The starting design is an 89-residue minibinder, modelled with its second and third helices lying against a largely helical face of the FAD assembly factor SdhE from Alphaproteobacteria.

The target sequence is: MAGHMNRELLLKEVKYRASYRGTLELDNVCRSLLPHLESLDDAELAAIAELLQQGENHLMSWLVEGGDVPEEWQLQVGLVRHFFKNRDKAVA

The binder begins as: MTLDELIEELEKIAEKAEEKEGPESELVKRIRRAVAKGRIFKRLMEEGIDPEEAKEGIRMAYNKLRAYFRKDGSEAAKKAAKALDRFLA

Here is the predicted structure of the unmutated complex.
Amino acid sequence: MAGHMNRELLLKEVKYRASYRGTLELDNVCRSLLPHLESLDDAELAAIAELLQQGENHLMSWLVEGGDVPEEWQLQVGLVRHFFKNRDKAVA
Amino acid sequence: MTLDELIEELEKIAEKAEEKEGPESELVKRIRRAVAKGRIFKRLMEEGIDPEEAKEGIRMAYNKLRAYFRKDGSEAAKKAAKALDRFLA
């Protein structure tokens, strides 16, 4: 679906999953994706959507609490962490 | 084999596999996952985002996908595994 699909629907899915998380801190991390979504291609968006579908406990551990990241998720987690770390630089 | 060549080859393999097996095929999904991992890896390396961690992440992700492809054994899976072999070598 995501591979050749309606990019608008994929963007809506990622925006929804990044915007409505179960904790404030995870919500803030995931929302850091929002300014960058239009710059990601469909394959990258699909991979981010797959990450955001993982369980809340896993995402809290990987993105907020600094827990060990399974190596198969390191790529997506690394990108999300980067967006979050740099979320305020463009505003200064 | 360059990362760009790998991604292009995997995309072609995925397109052919989808024509034969449909968009819901687990094989097709796994080949497209290999493409997606490659594109994120490319972005991390180009932007200098923790490049040593990204290199380890892509190796592990591709090792797992390659194992799946070798077990599957179809024509498309064999081509995908060969492409990953050349990249990981």

All structures here are generated by a model, and every effect on binding is a prediction from those interfaces, not a measurement.

From the binder's second helix, I40, F41 and L44 gather around the target's L75, joined by I58 from the third helix. Charged residues surround this nonpolar center. The binder's R33, R39, R43 and K64 form salt bridges with the target's E50, D41, E44 and E72, respectively, while its K37 hydrogen-bonds to the target's Q76 and the backbone of E72. Each variant is made from, and compared with, the best design so far, called the incumbent. Mutations always refer to the binder.

The first variant, L44V, shortens a second-helix leucine that packs against the target's L75 and L79. Predicted affinity is lower. Valine only grazes the two leucines, and the binder's K37 also loses its packing on L75. A shorter side chain, branched close to the backbone, probably cannot reach far enough to cover this nonpolar surface.

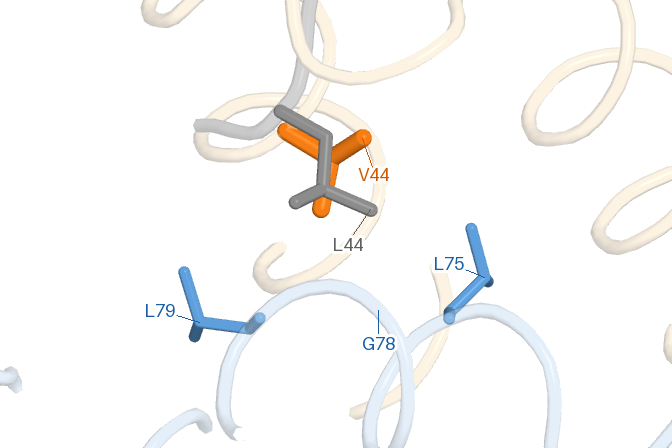
L44V beside the target's L75, G78 and L79, with the old side chain in gray, the new one in orange and target residues in blue. These views use one predicted model apiece and draw its polar contacts as dashes; the description keeps to bonds found in a majority of the models.

R33L replaces the arginine that pairs with the target's E50, earlier in the same helix. The mutation is predicted to diminish binding sharply. Leucine hardly reaches the glutamate and has no charge to offer it, so the lost salt bridge is the likely cause.

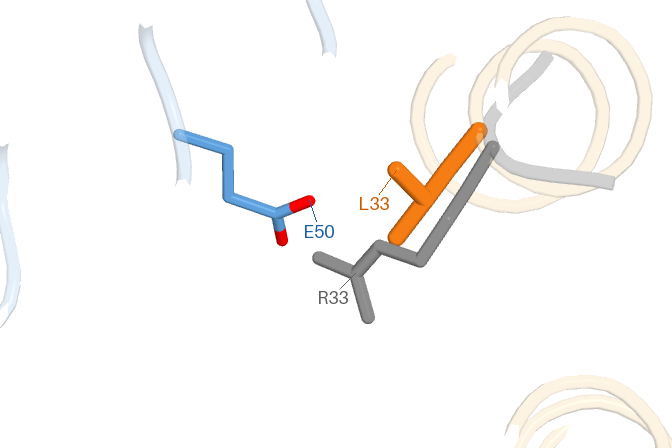
R33L and the target's E50.

R43K exchanges one positive side chain for another. The arginine forms a salt bridge with the target's E44, hydrogen-bonds to the backbone of S39, and lies against L40, E44 and L79. Predicted affinity is much lower. No reliable pose emerges for the lysine variant, so its contacts cannot be described. One possibility is that charge alone is insufficient: arginine's broad, flat guanidinium group can serve several partners at once in a way that lysine's amine cannot.

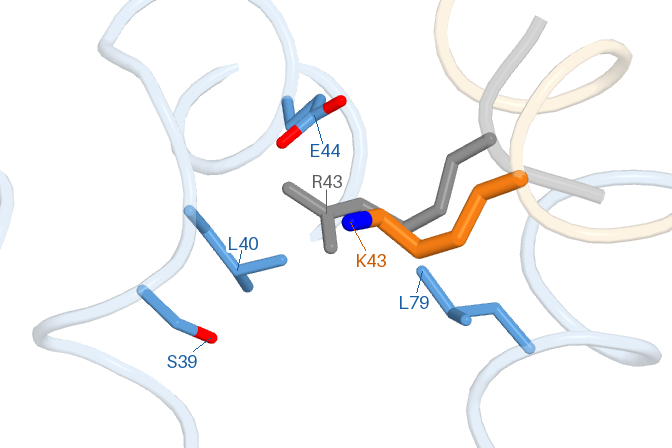
R43K with the target's S39, L40, E44 and L79.

In the third helix, G57Q adds a side chain where glycine barely meets the target's E71, Q74 and L75. This is predicted to boost binding, and the variant becomes the incumbent. Glutamine packs on the target's Q74 and L75, and the binder's K64 now rests against E71. Some packing is given up, by the binder's I40 on the target's A47 and by F41 and L44 on L75. Filling the vacant space probably outweighs those losses, and glutamine also favors a helix more than glycine does.

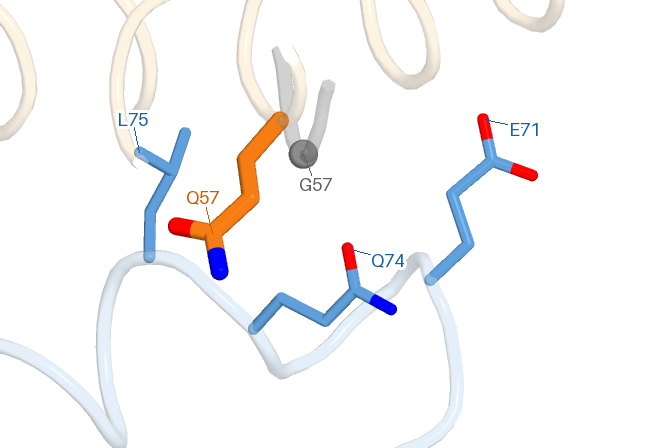
G57Q near the target's E71, Q74 and L75.

Q57L next places a nonpolar residue where that glutamine lies against the target's Q74 and L75. Affinity is predicted to fall. Leucine touches the same partners, and the binder's E47 gains a hydrogen bond to the target's H82, but I58 loses its contact with L75 and K64 its contact with E71. A flexible side chain with a polar tip may suit this partly polar spot better than a branched hydrocarbon.

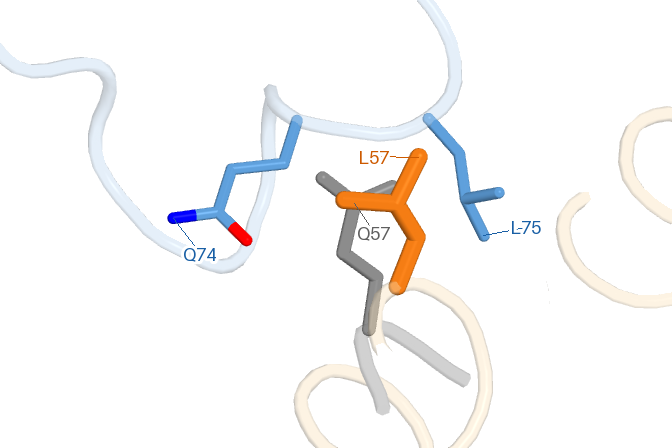
Q57L alongside the target's Q74 and L75.

A36G removes the methyl group with which the second helix rests on the target's A43. Predicted affinity is higher, and the mutation joins G57Q in the incumbent. Glycine makes only faint contact with the target's A43 and A47, but the binder's R39 now packs on A43 and E44, while K64 slips off E71. Glycine usually costs helix stability, so the gain may come from letting the helix settle more comfortably against the target.

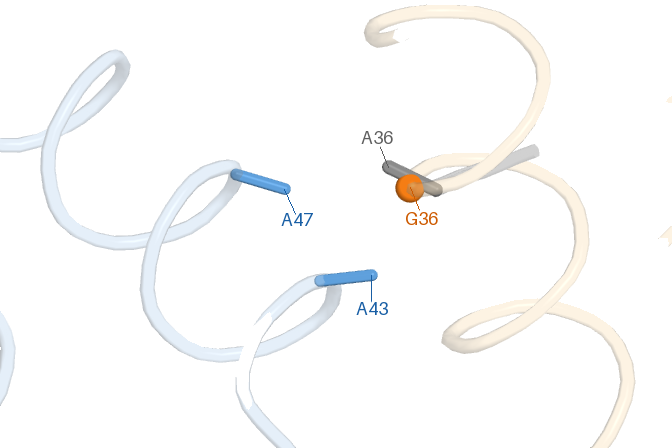
A36G opposite the target's A43 and A47.

At the far end of that helix, E47D shortens a glutamate that just brushes the target's H82. The variant has lower predicted affinity. Aspartate both hydrogen-bonds to the histidine and packs on it, while the binder's R39 loses its packing on the target's A43. That loss, or aspartate's poorer fit in helices, may cancel the benefit of the new bond.

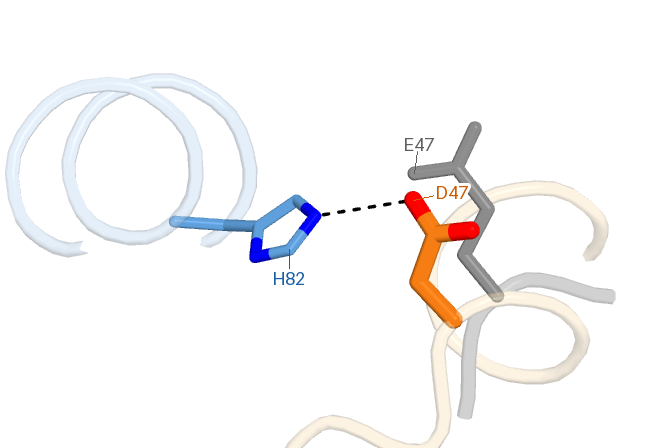
E47D next to the target's H82.

R43M puts a long, uncharged side chain in place of the arginine that bonds to the target's E44 and the backbone of S39 and packs on L40 and L79. A large drop in affinity is predicted. Methionine lies against the target's L40, E44 and L79 but makes neither polar interaction. Taken with the lysine variant, this suggests that packing and charge each supply only part of what arginine provides.

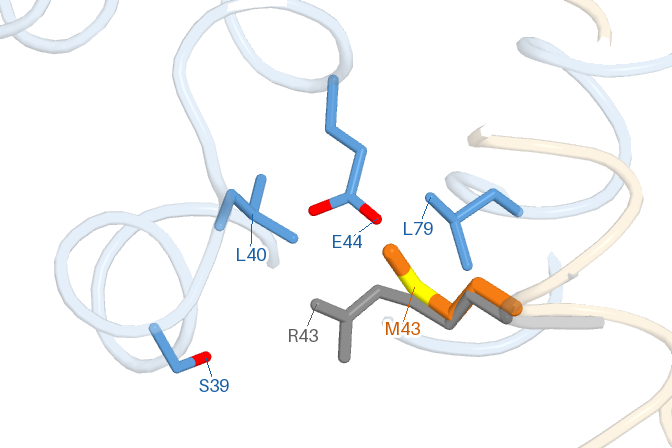
R43M among the target's S39, L40, E44 and L79.

V35I slightly enlarges a second-helix residue in marginal contact with the target's A43. Predicted affinity is essentially unchanged, and the incumbent stays. Isoleucine is just as marginal, so the extra carbon apparently finds nothing to cover.

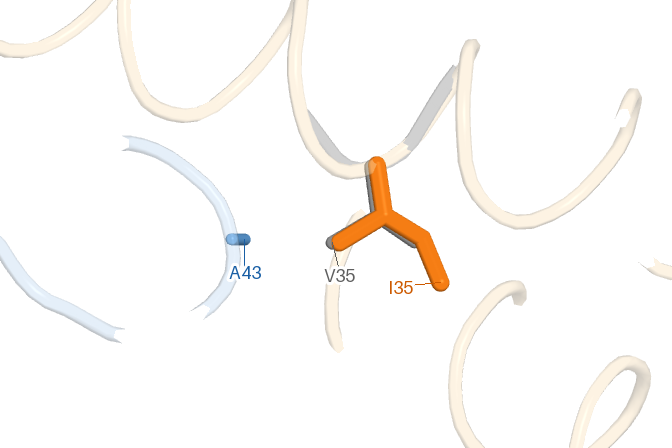
V35I and the target's A43.

R32S trims a second-helix arginine that has no consistent partner on the target. The prediction shows no real difference in binding. Serine merely skims the target's G3, near the amino terminus. Unlike its neighbor R33, this arginine seems to contribute little.

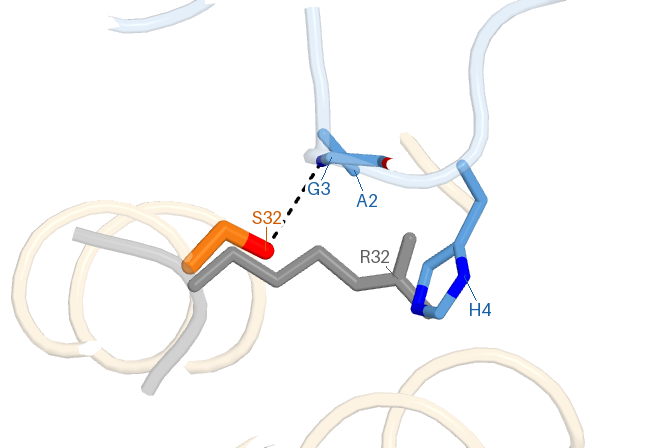
R32S near the target's A2, G3 and H4.

The next variant is R32H + L44Q + A54I. In the incumbent, R32 is unengaged, L44 packs on the target's L79, and A54, in the third helix, barely reaches L75. Together the mutations leave predicted affinity about where it was, and none is kept. Histidine finds no steady partner and isoleucine remains at the fringe of L75, while glutamine keeps the L79 contact and hydrogen-bonds to the backbone of L75. The binder's K37 also bonds to the target's Q76, and I40 packs on A47 and I48. Glutamine may have enough reach to stand in for leucine, although opposing effects could be hidden in the combination.

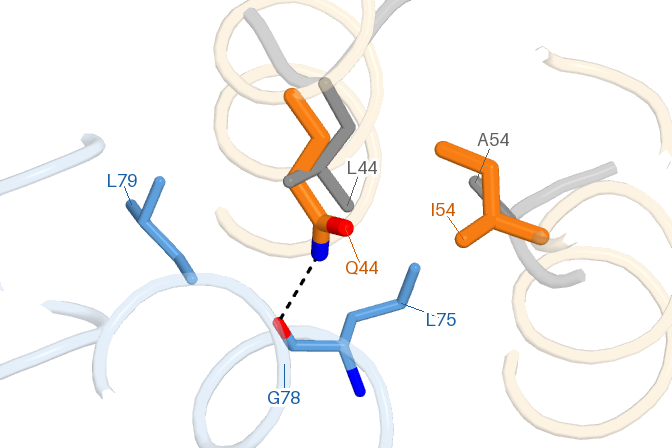
L44Q + A54I with the target's L75, G78 and L79.

In the first helix, E18L makes a nonpolar residue of a glutamate that only grazes the target's G3. Binding is predicted to be much the same. Leucine is equally peripheral, which probably explains the indifference, though the binder's R43 picks up packing on the target's E44.

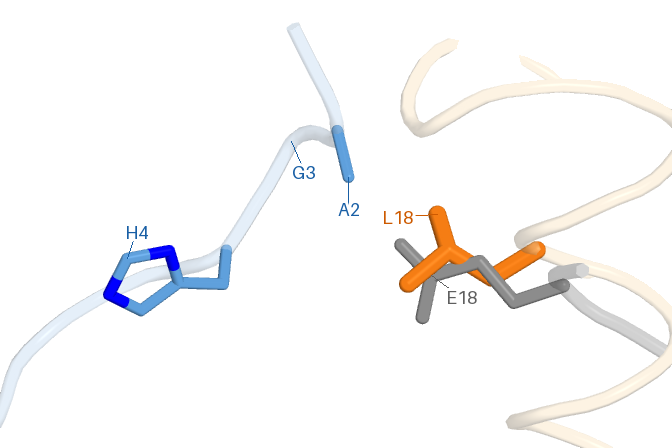
E18L by the target's A2, G3 and H4.

A54W sets a large aromatic ring where alanine scarcely touches the target's L75. The mutation is predicted to diminish binding. Tryptophan packs on the target's L75 and G78, and the binder's K37 and I40 gain the same contacts as in the variant containing A54I. These added contacts do not explain the decline, though so bulky a ring may be hard to accommodate without strain.

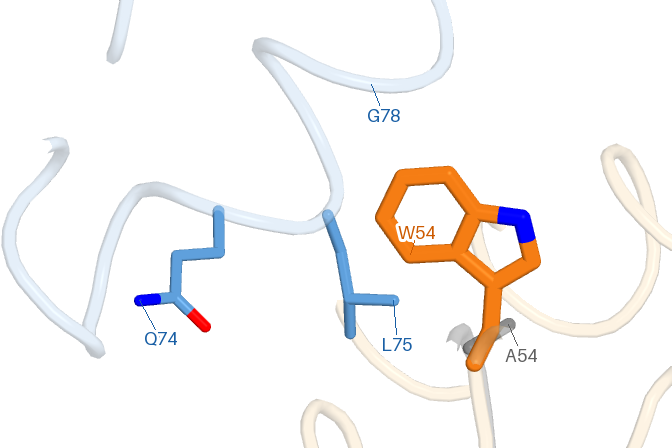
A54W against the target's Q74, L75 and G78.

F41Y adds a hydroxyl to a second-helix phenylalanine that no longer has a steady contact with the target. Predicted affinity holds level. Tyrosine comes only lightly against the target's L75, and its hydroxyl evidently gains no bonding partner across the interface.

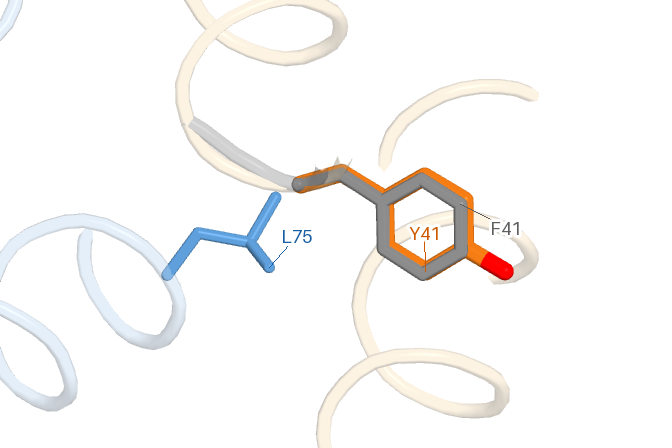
F41Y and the target's L75.

K37N + R39K + I49A alters the second helix and the loop after it. K37 hydrogen-bonds to the backbone of the target's E72 and packs on L75. R39 forms a salt bridge with D41 and lies against D41, A43 and E44, and I49 rests on H82. The combination is predicted to boost binding, and all three mutations enter the incumbent.

Asparagine keeps the packing on the target's L75 without the backbone bond, lysine keeps the D41 salt bridge and the E44 contact, and alanine largely withdraws from H82. The binder's L44 and E47 now pack on that histidine, and M60 on the target's Q74. Smaller side chains may allow these neighbors to close in, but the gain cannot be assigned to any one mutation.

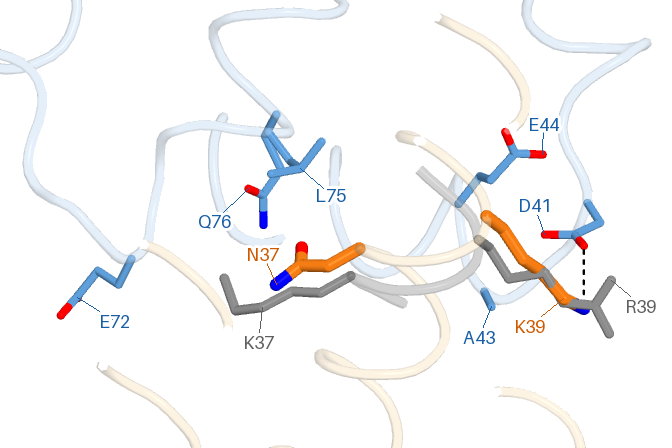
R39K + K37N with the target's D41, A43, E44, E72, L75 and Q76.

R43E reverses the charge of the arginine, which still bonds to the target's E44 and the backbone of S39 and packs on L40 and L79. Predicted affinity is far lower. Glutamate retains only the L40 contact and brings a negative charge close to the target's E44. Repulsion probably compounds the loss of arginine's bonds, and new packing of the binder's E47 on the target's F83 does not compensate.

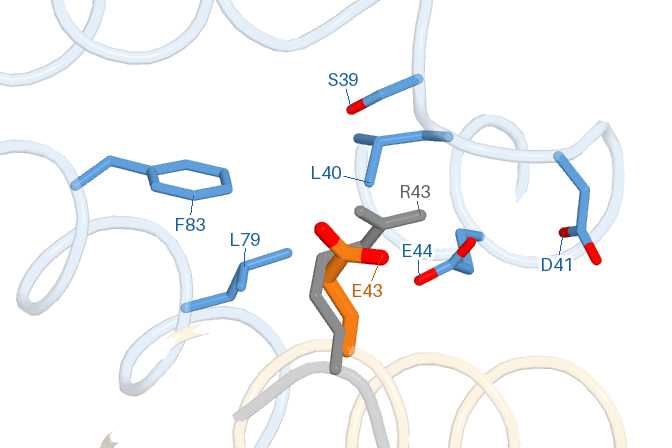
R43E amid the target's S39, L40, D41, E44, L79 and F83.

L44F enlarges the leucine that now lies on the target's L79 and H82. For this variant, predicted affinity is lower. Phenylalanine spreads across the target's L75, G78, L79 and H82, and the binder's N37 gains a hydrogen bond to Q76. However, the binder's R43, E47 and M60 lose their packing on L79, H82 and Q74, respectively. The ring seems to win its contacts at its neighbors' expense. With valine also unfavorable and glutamine tolerated in combination, the position appears to suit a side chain of about leucine's length.

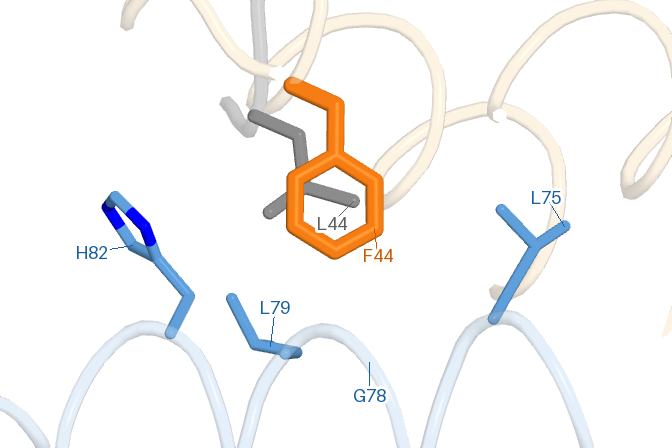
L44F facing the target's L75, G78, L79 and H82.

R32S is now made in the current incumbent, where the arginine again lacks a steady partner. There is no appreciable change in predicted affinity. Serine makes no lasting contact either, consistent with a position outside the working interface.

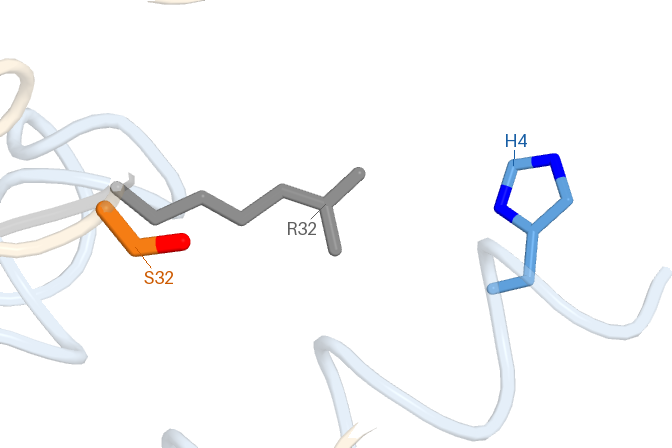
R32S and the target's H4.

M60G removes a third-helix side chain that packs on the target's E71 and Q74. Predicted binding stays about the same, so the methionine is retained. Glycine barely reaches E71. Meanwhile the binder's V35 comes to rest on the target's A43, and R43 loses its packing on L79. The methionine's contacts with these polar residues may be worth little, or the rearrangement may offset their loss.

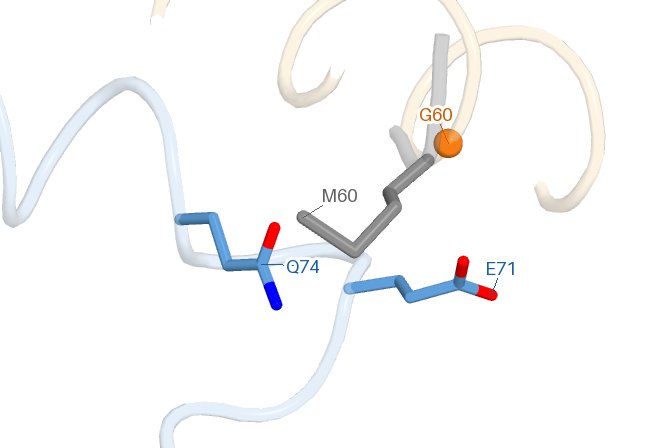
M60G beside the target's E71 and Q74.

The best design overall carries A36G + K37N + R39K + I49A + G57Q. Its predicted affinity is much higher than that of the starting design, and its interface is modelled with confidence.

Its sequence is: MTLDELIEELEKIAEKAEEKEGPESELVKRIRRAVGNGKIFKRLMEEGADPEEAKEQIRMAYNKLRAYFRKDGSEAAKKAAKALDRFLA

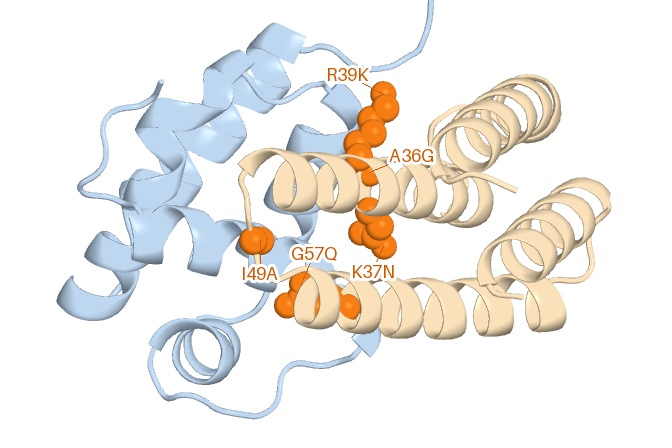
The whole final complex, with the target in pale blue, the binder in pale orange and the side chains that differ from the start as orange spheres.

For this face of SdhE, the predictions favor a nonpolar center flanked by well-placed positive charges. The clearest preference is for arginine at binder position 43, where it joins the target's E44 and the backbone of S39 while lying on L40 and L79. Arginine at 33, paired with the target's E50, is also strongly favored over leucine. At 39, lysine can maintain the salt bridge to the target's D41.

In the center, the binder's I40, L44 and I58, together with N37, cover the target's L75 and L79, and position 44 is best kept near leucine's size. The predictions favor glutamine at 57 against the target's Q74, glycine over alanine at 36, and glutamate over aspartate at 47 beside the target's H82. Asparagine at 37, lysine at 39 and alanine at 49 are supported only as a set. Binder positions 18, 32, 35, 41 and 60 are indifferent to the substitutions tried.

The changes to avoid are replacing either key arginine, even with lysine in the case of R43, shrinking L44 to valine, and putting large aromatic rings at 44 or 54. Added contacts alone are a poor guide, since several variants that gain them have lower predicted affinity.